Side-chain swaps in a minibinder against Immunity protein 50

The target is Immunity protein 50 from Allokutzneria. Its site consists mainly of two beta strands, with neighboring loops and a short helical stretch.

Target sequence: MRFVIASGTGIDPSGYLAQLPQLAAALPAGARAFAEAQGHYDLDGPRCVKDLVLSRVDFDSSETEVTLELRFRHRCGRHVENLLLRYYGVSGFMLESPEWSRYGPLLLDELLPHAHGCSHEIACQAGSLAVIAKDLSATWTASDCPHRDSALAQA

Starting binder, 83 residues: MEKILEIRIGSFSIDLYESEDRQILFIVDPNGEEYIIDVEEAKNNGDLLLQFIFPEGKYLTTVDIYVDKNGRITIRILFKKLN

Co-folded model of the target and the binder:
């Protein structure tokens, strides 16, 4: 990450927030909307990605462009919604240290302009996930807590 | 075992499972061949462990899987458009 601090030693989006007004003009529209969404970097808020868990990665390459769906489940802390990220025109994907329950939860994300559209880096407690795409869209979908937390609590 | 992550590319799939002290990658390639990777046994030098190269739709897809000495898994996927 260039401006977001997201590691075991610290979580601080302020460097990115300081750059975002200038970066936003160069971001694709969907990436810009997600980066600028109200509460996106509110660490205590219900729509910050912190503490979500990646559960599914689904590519569709049958069209003229590759699409990717990432599904993130919440663990009932501050969240009442799951997150779906859908990327369009995907050229690359990297996942380091799959999000096992032991290392799992997301820290923060960073959207940067890229020659092919945008880069989206998502830091996790023990690893990272990165996507290079033309653009993306984000959808939050309400999901009930108790039964899902019980399913995720297995060890 | 609990399945904690699913990765799908057409008929290619990777499922990640966790049970107590075990972590398993279960991989099905486009021909239906199955690969089972126990992460603890696969810990090594961080070299490329498995590579899958296959056409899917209009793309040549490459999936690279690495496991380092600490059990960190890297999955890299690239799509090259076929002319």
């Amino acid at each position: 990450m260039r401006f977001v601090i997201a590691s075991g030693t610290g979580i601080d989006p302020s460097g990115y927030l300081a750059q975002l007004p200038q970066l936003a003009a160069a971001l694709p529209a969907g990436a810009r909307a997600f980066a600028e969404a109200q509460g996106h970097y509110d660490l205590d808020g219900p729509r910050c990605v912190k503490d979500l868990v990646l559960s599914r990665v689904d590519f569709d390459s049958s069209e003229t462009e590759v699409t990717l769906e990432l599904r993130f489940r919440h663990r009932c802390g501050r969240h009442v919604e799951n997150l779906l990220l859908r990327y369009y025109g995907v050229s690359g994907f990297m996942l380091e240290s799959p999000e096992w329950s032991r290392y799992g939860p997301l820290l923060l994300d960073e959207l940067l302009p890229h020659a092919h559209g945008c880069s989206h880096e998502i830091a996790c407690q023990a690893g990272s996930l990165a996507v290079i795409a033309k653009d993306l869209s984000a959808t939050w979908t309400a999901s009930d807590c108790p039964h899902r937390d019980s399913a995720l609590a297995q060890a | 075992m609990e399945k904690i992550l699913e990765i799908r590319i057409g008929s290619f799939s990777i499922d990640l499972y966790e049970s107590e002290d075990r972590q398993i990658l279960f991989i099905v390639d486009p021909n239906g061949e199955e690969y089972i990777i126990d992460v603890e046994e696969a810990k090594n030098n961080g070299d490329l462990l498995l590579q899958f190269i296959f056409p899917e739709g209009k793309y040549l897809t490459t999936v690279d899987i690495y496991v380092d000495k600490n059990g960190r898994i890297t999955i890299r996927i690239l799509f090259k458009k076929l002319n």

The binder's first strand pairs, backbone to backbone, with target Ser55, Val57 and Phe59, and its seventh strand pairs with target Phe93, Leu95 and Ser97. Several binder side chains gather around target Trp100, while others meet the target loop from Ser62 to Glu65.

All structures and changes in binding here come from computation, not measurement. Each variant in this ranked series is compared with the reference, meaning the best design up to that point.

1. Binder Ile7, in the first strand, rests against target Val57. How would a version differing only by I7Y compare in affinity? Its predicted affinity is far lower. No reliable bound arrangement emerges, so there are no new contacts to read. A likely reason is that tyrosine is too bulky for the space beside the paired strands. Ile7 stays.

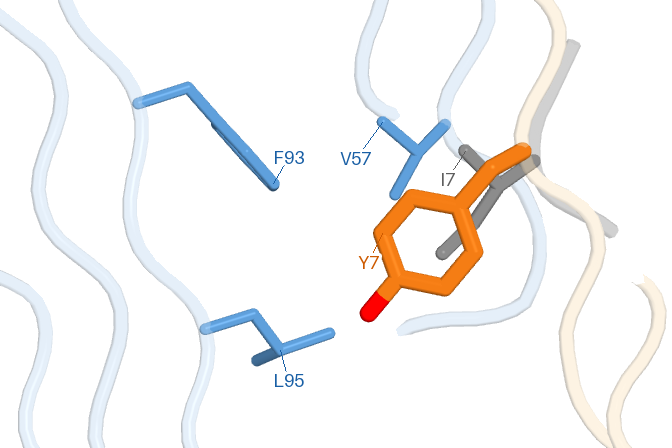
I7Y with target Val57, Phe93 and Leu95; close-ups show the old side chain in gray, the new one in orange and target residues in blue. The close-ups each come from a single predicted structure, whose polar contacts are dashed; a bond that most other predictions lack is treated as absent in the text.

2. Binder Lys81, in the seventh strand, only grazes target Thr64. How does the K81Q variant bind? It is predicted to bind much as the reference does. Gln81 makes no lasting contact, and binder Arg72 shifts from target Ser97 to Pro98. The lysine's charge probably adds little at this fringe position, and the reference stands.

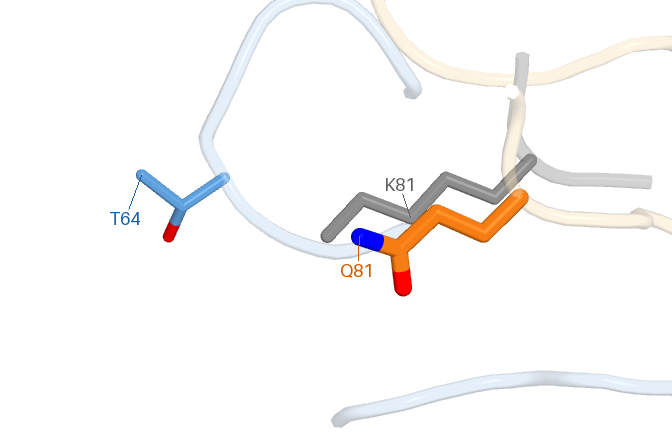
K81Q beside target Thr64.

3. Binder Tyr59, in the sixth strand, hydrogen-bonds to the backbone of target Thr64 and lies against Glu65 and Val66. What does Y59F do to affinity? It raises the predicted affinity. Without the hydroxyl the hydrogen bond is gone, but the ring sits against all three target residues. Binder Lys58 also reaches target Glu63, and binder Arg72 again trades Ser97 for Pro98. A wholly nonpolar ring may settle better along this loop. This variant becomes the reference.

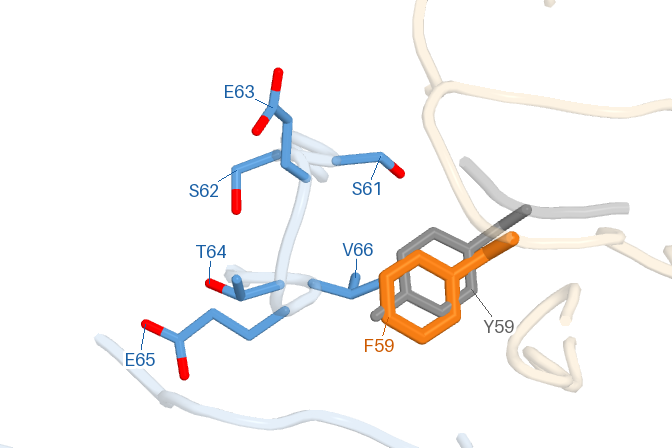
Y59F with target Ser61 through Val66.

4. In the new reference, binder Glu18 in the second strand hydrogen-bonds to target Ser101. Could E18R give a tighter hold? No, the modelled hold stays similar. Arg18 leans on target Trp100 instead, while binder Gln23 and Arg72 lose their contacts with target Pro98. The gain and losses may cancel, and the swap is not kept.

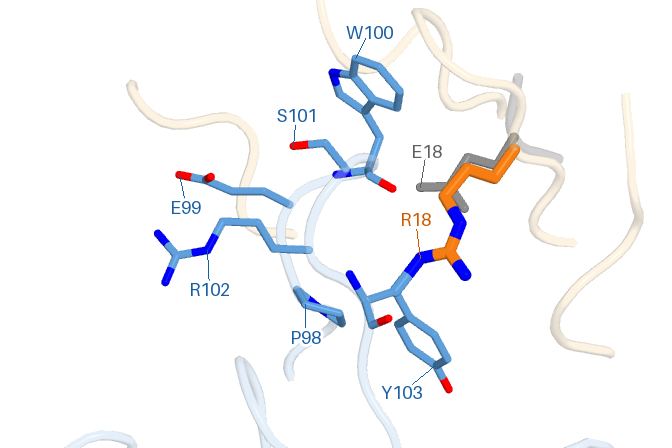
E18R with target Pro98 through Tyr103.

5. Binder Gln23, in the third strand, hydrogen-bonds to the backbone of target Pro98. How would affinity compare with Q23R as the only difference? It is predicted to be comparable. Arg23 keeps that bond, adds another to the backbone of target Glu99 and lies against that residue, but binder Leu5 loses touch with target Ser55. Polar contacts compete with water, which may limit their benefit. Gln23 stays.

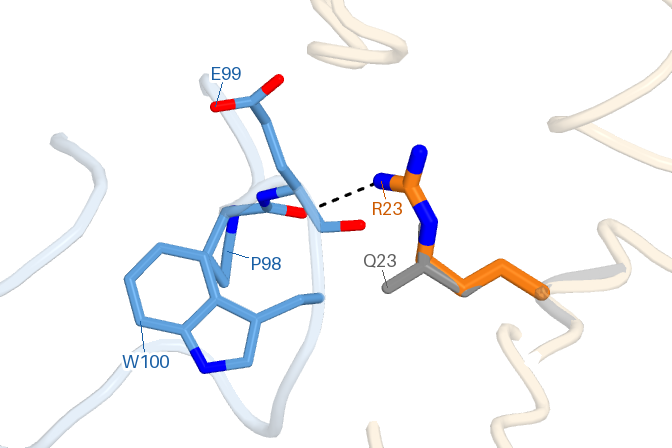
Q23R with target Pro98, Glu99 and Trp100.

6. Binder Glu56, in the fifth strand, sits against target Ser61. How does the E56L variant bind compared with the reference? It is predicted to bind more tightly. Leu56 touches the same serine, while binder Glu18 loses its hydrogen bond to target Ser101, and binder Gln23 and Arg72 let go of target Pro98. These contacts do not explain the gain. Possibly it helps to remove a negative charge near the target's acidic Asp60 and Glu63. E56L is carried forward with Y59F.

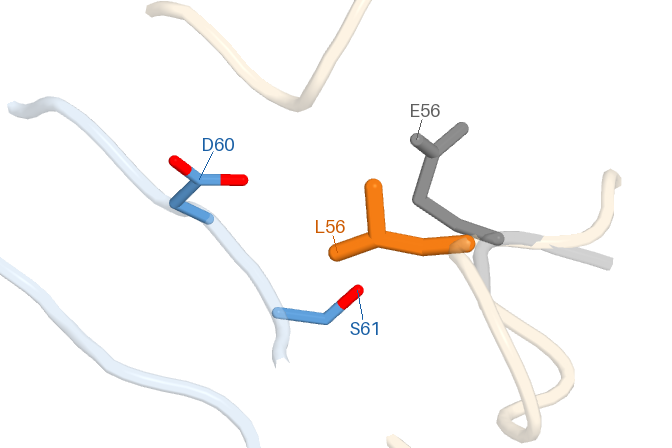
E56L beside target Asp60 and Ser61.

7. Binder Glu18 now touches target Trp100 and Ser101 and hydrogen-bonds to the Ser101 backbone. What effect does E18K have on affinity? It leaves the computed affinity about where it was. Lys18 gives up those contacts and rests on target Tyr103. With arginine also tolerated, the sign of the charge here seems to matter little. The reference is unchanged.

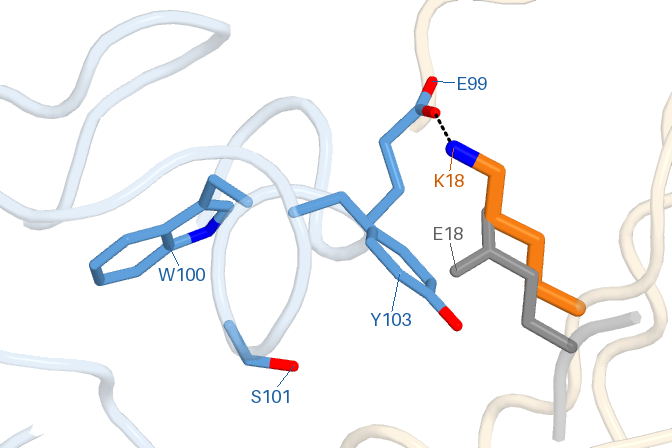
E18K with target Glu99, Trp100, Ser101 and Tyr103.

8. Binder Tyr17, in the second strand, has only a glancing contact with target Trp100. Could Y17I tighten the binder's hold? No, the hold is expected to stay similar. Ile17 has no consistent contact with the target, although binder Arg72 regains target Pro98. The tyrosine ring probably contributes little to the interface. The swap is set aside.

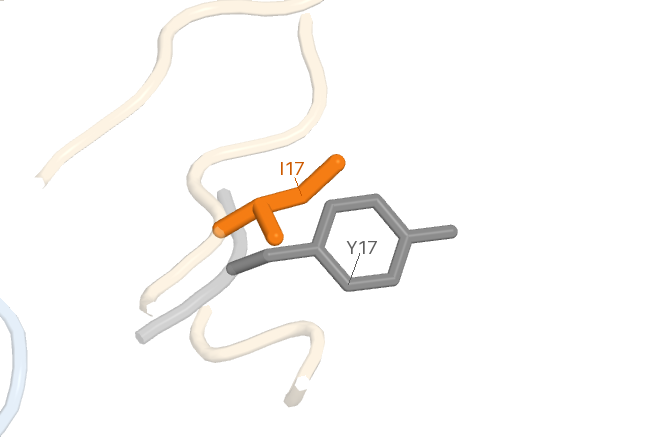
Y17I, with no target residue near enough to be drawn.

9. Binder Lys58, in a loop, lies against target Glu63. If K58R were the only change, how would affinity compare? Predicted affinity is roughly unchanged. Arg58 meets the same glutamate, and no other contact shifts. Both side chains are long and positively charged, so they probably do the same job. Lys58 stays.

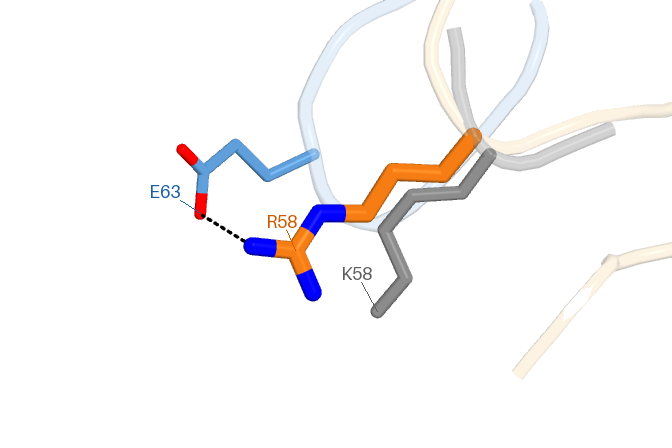
K58R beside target Glu63.

10. With Y59F/E56L in place, binder Gln23 rests on target Trp100. How does the Q23R variant bind in this setting? It is modelled to bind about as well as the reference. Arg23 also rests on Trp100, while binder Glu18 no longer lies against target Ser101. Arginine's long stem may simply stand in for that of glutamine. The reference stands.

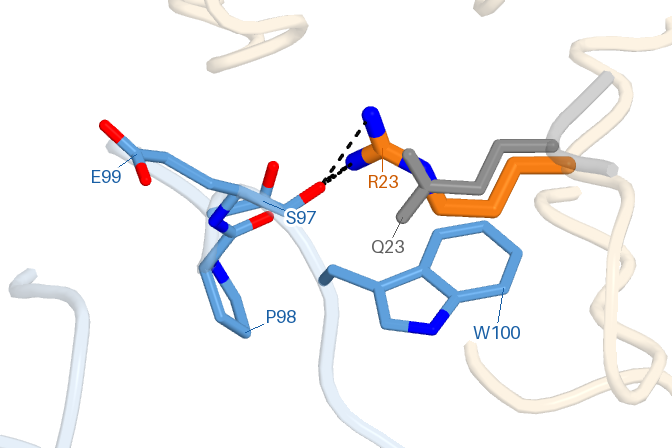
Q23R with target Ser97 through Trp100.

11. Binder Ile4, in the first strand, presses against target Trp100. What does I4V do to affinity? Predicted affinity rises. Valine, one carbon smaller, still touches Trp100, and binder Leu5 now joins it. Binder Glu18 shifts its packing from target Ser101 to Glu99 and gains a hydrogen bond to the Trp100 backbone, while binder Ile75 loses its side-chain contact with target Leu95. The smaller residue may let its neighbors fit more closely around the tryptophan. The reference now carries I4V/E56L/Y59F.

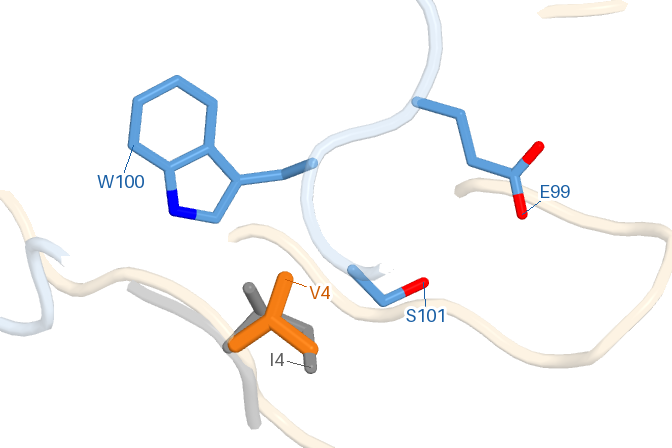
I4V with target Glu99, Trp100 and Ser101.

12. Binder Ile75, in the seventh strand, now meets target Leu95 only through backbone hydrogen bonding. Could I75M give a firmer hold? No, the predicted hold is much the same. Met75 keeps the pairing and nestles against Leu95, and binder Arg76 reaches target Met94. The cost of ordering a flexible methionine may offset the added contact. Ile75 stays.

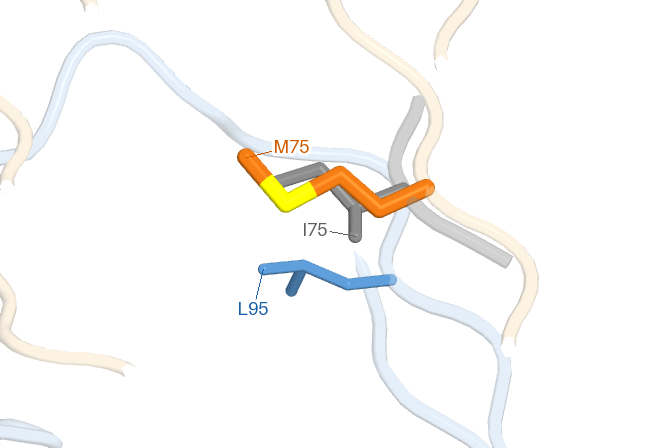
I75M beside target Leu95.

13. Binder Arg76, next along that strand, just brushes target Phe93 and Met94. How would a version with R76Y compare? Its computed affinity is comparable to that of the reference. Tyr76 lies against Met94. Aromatic rings often pair well with methionine, but this contact may be too peripheral to add much. The swap is not kept.

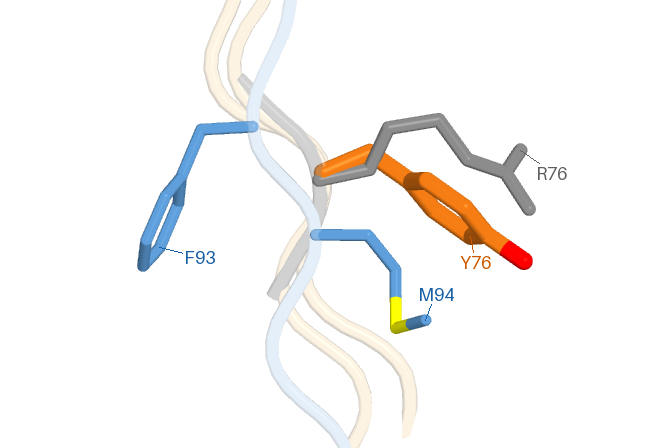
R76Y with target Phe93 and Met94.

14. Binder Ile9, in the first strand, sits against target Phe59. How does the I9L variant bind? It is predicted to bind much like the reference. Leu9 keeps the contact, though binder Leu56 loses the one it now has with target Asp60. Leucine and isoleucine are nonpolar and alike in size, so either probably covers the ring adequately. Ile9 stays.

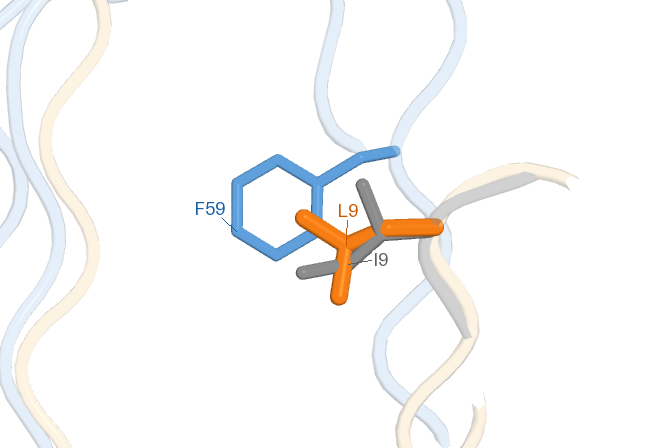
I9L beside target Phe59.

15. In the reference carrying Val4, binder Gln23 again hydrogen-bonds to the backbone of target Pro98. What does Q23R do to affinity here? It reduces the predicted affinity. Arg23 keeps the bond and lies against target Glu99 and Trp100, and binder Arg8 picks up target Asp58. However, binder Val4 loses Trp100, and binder Glu18 parts from Glu99. Since this swap is neutral in both backgrounds with Ile4, arginine may disturb a fit around the tryptophan that is particular to Val4. Gln23 stays.

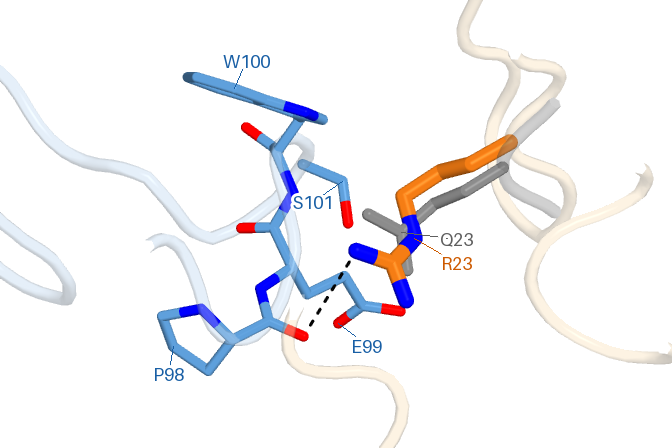
Q23R with target Pro98 through Ser101.

16. Binder Leu56 touches target Asp60 and Ser61. Could L56F give a tighter hold? No, the modelled hold stays similar. Phe56 keeps both contacts and extends to target Phe59 and Val66, while binder Lys58 regains target Glu63. That leucine and phenylalanine fare alike suggests that being nonpolar matters more here than size. Leu56 stays.

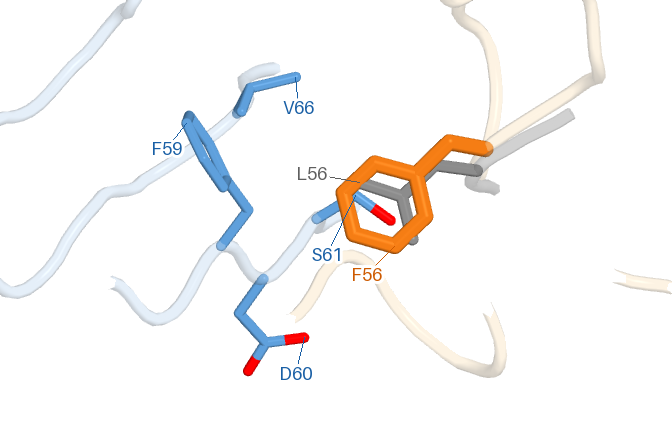
L56F with target Phe59, Asp60, Ser61 and Val66.

The best design overall carries I4V/E56L/Y59F. It is predicted to bind far better than the starting binder, and its interface is modelled with confidence.

Final binder: MEKVLEIRIGSFSIDLYESEDRQILFIVDPNGEEYIIDVEEAKNNGDLLLQFIFPLGKFLTTVDIYVDKNGRITIRILFKKLN

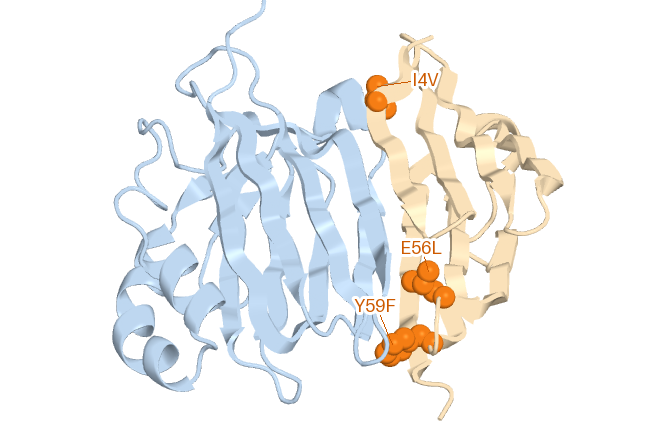
The whole final complex, with the target in pale blue, the binder in pale orange and the side chains changed by I4V/E56L/Y59F as orange spheres.

The predictions favor a binder that pairs with both target strands, using the backbones of binder Glu6 and Arg8 on one side and Ile73, Ile75, Ile77 and Phe79 on the other. Nonpolar side chains fill in alongside: binder Ile7 meets target Val57, and binder Ile9, Ile77 and Phe79 cover target Phe59. Leucine serves about as well at binder position 9, as does methionine at 75. Salt bridges join binder Glu6 to target Arg56 and binder Arg72 to target Glu96, though no variant tests their worth.

Along the target stretch from Asp60 to Val66, the predictions favor nonpolar binder residues: phenylalanine over tyrosine at position 59, and leucine or phenylalanine over glutamate at 56. Beside target Trp100, they favor the smaller valine at binder position 4, together with glutamine at 23.

They argue against tyrosine at binder position 7 above all, and against arginine at 23 once Val4 is present. The swaps tried at binder positions 17, 18, 58, 76 and 81 make little predicted difference, and extra contacts alone are a poor guide to tighter modelled binding.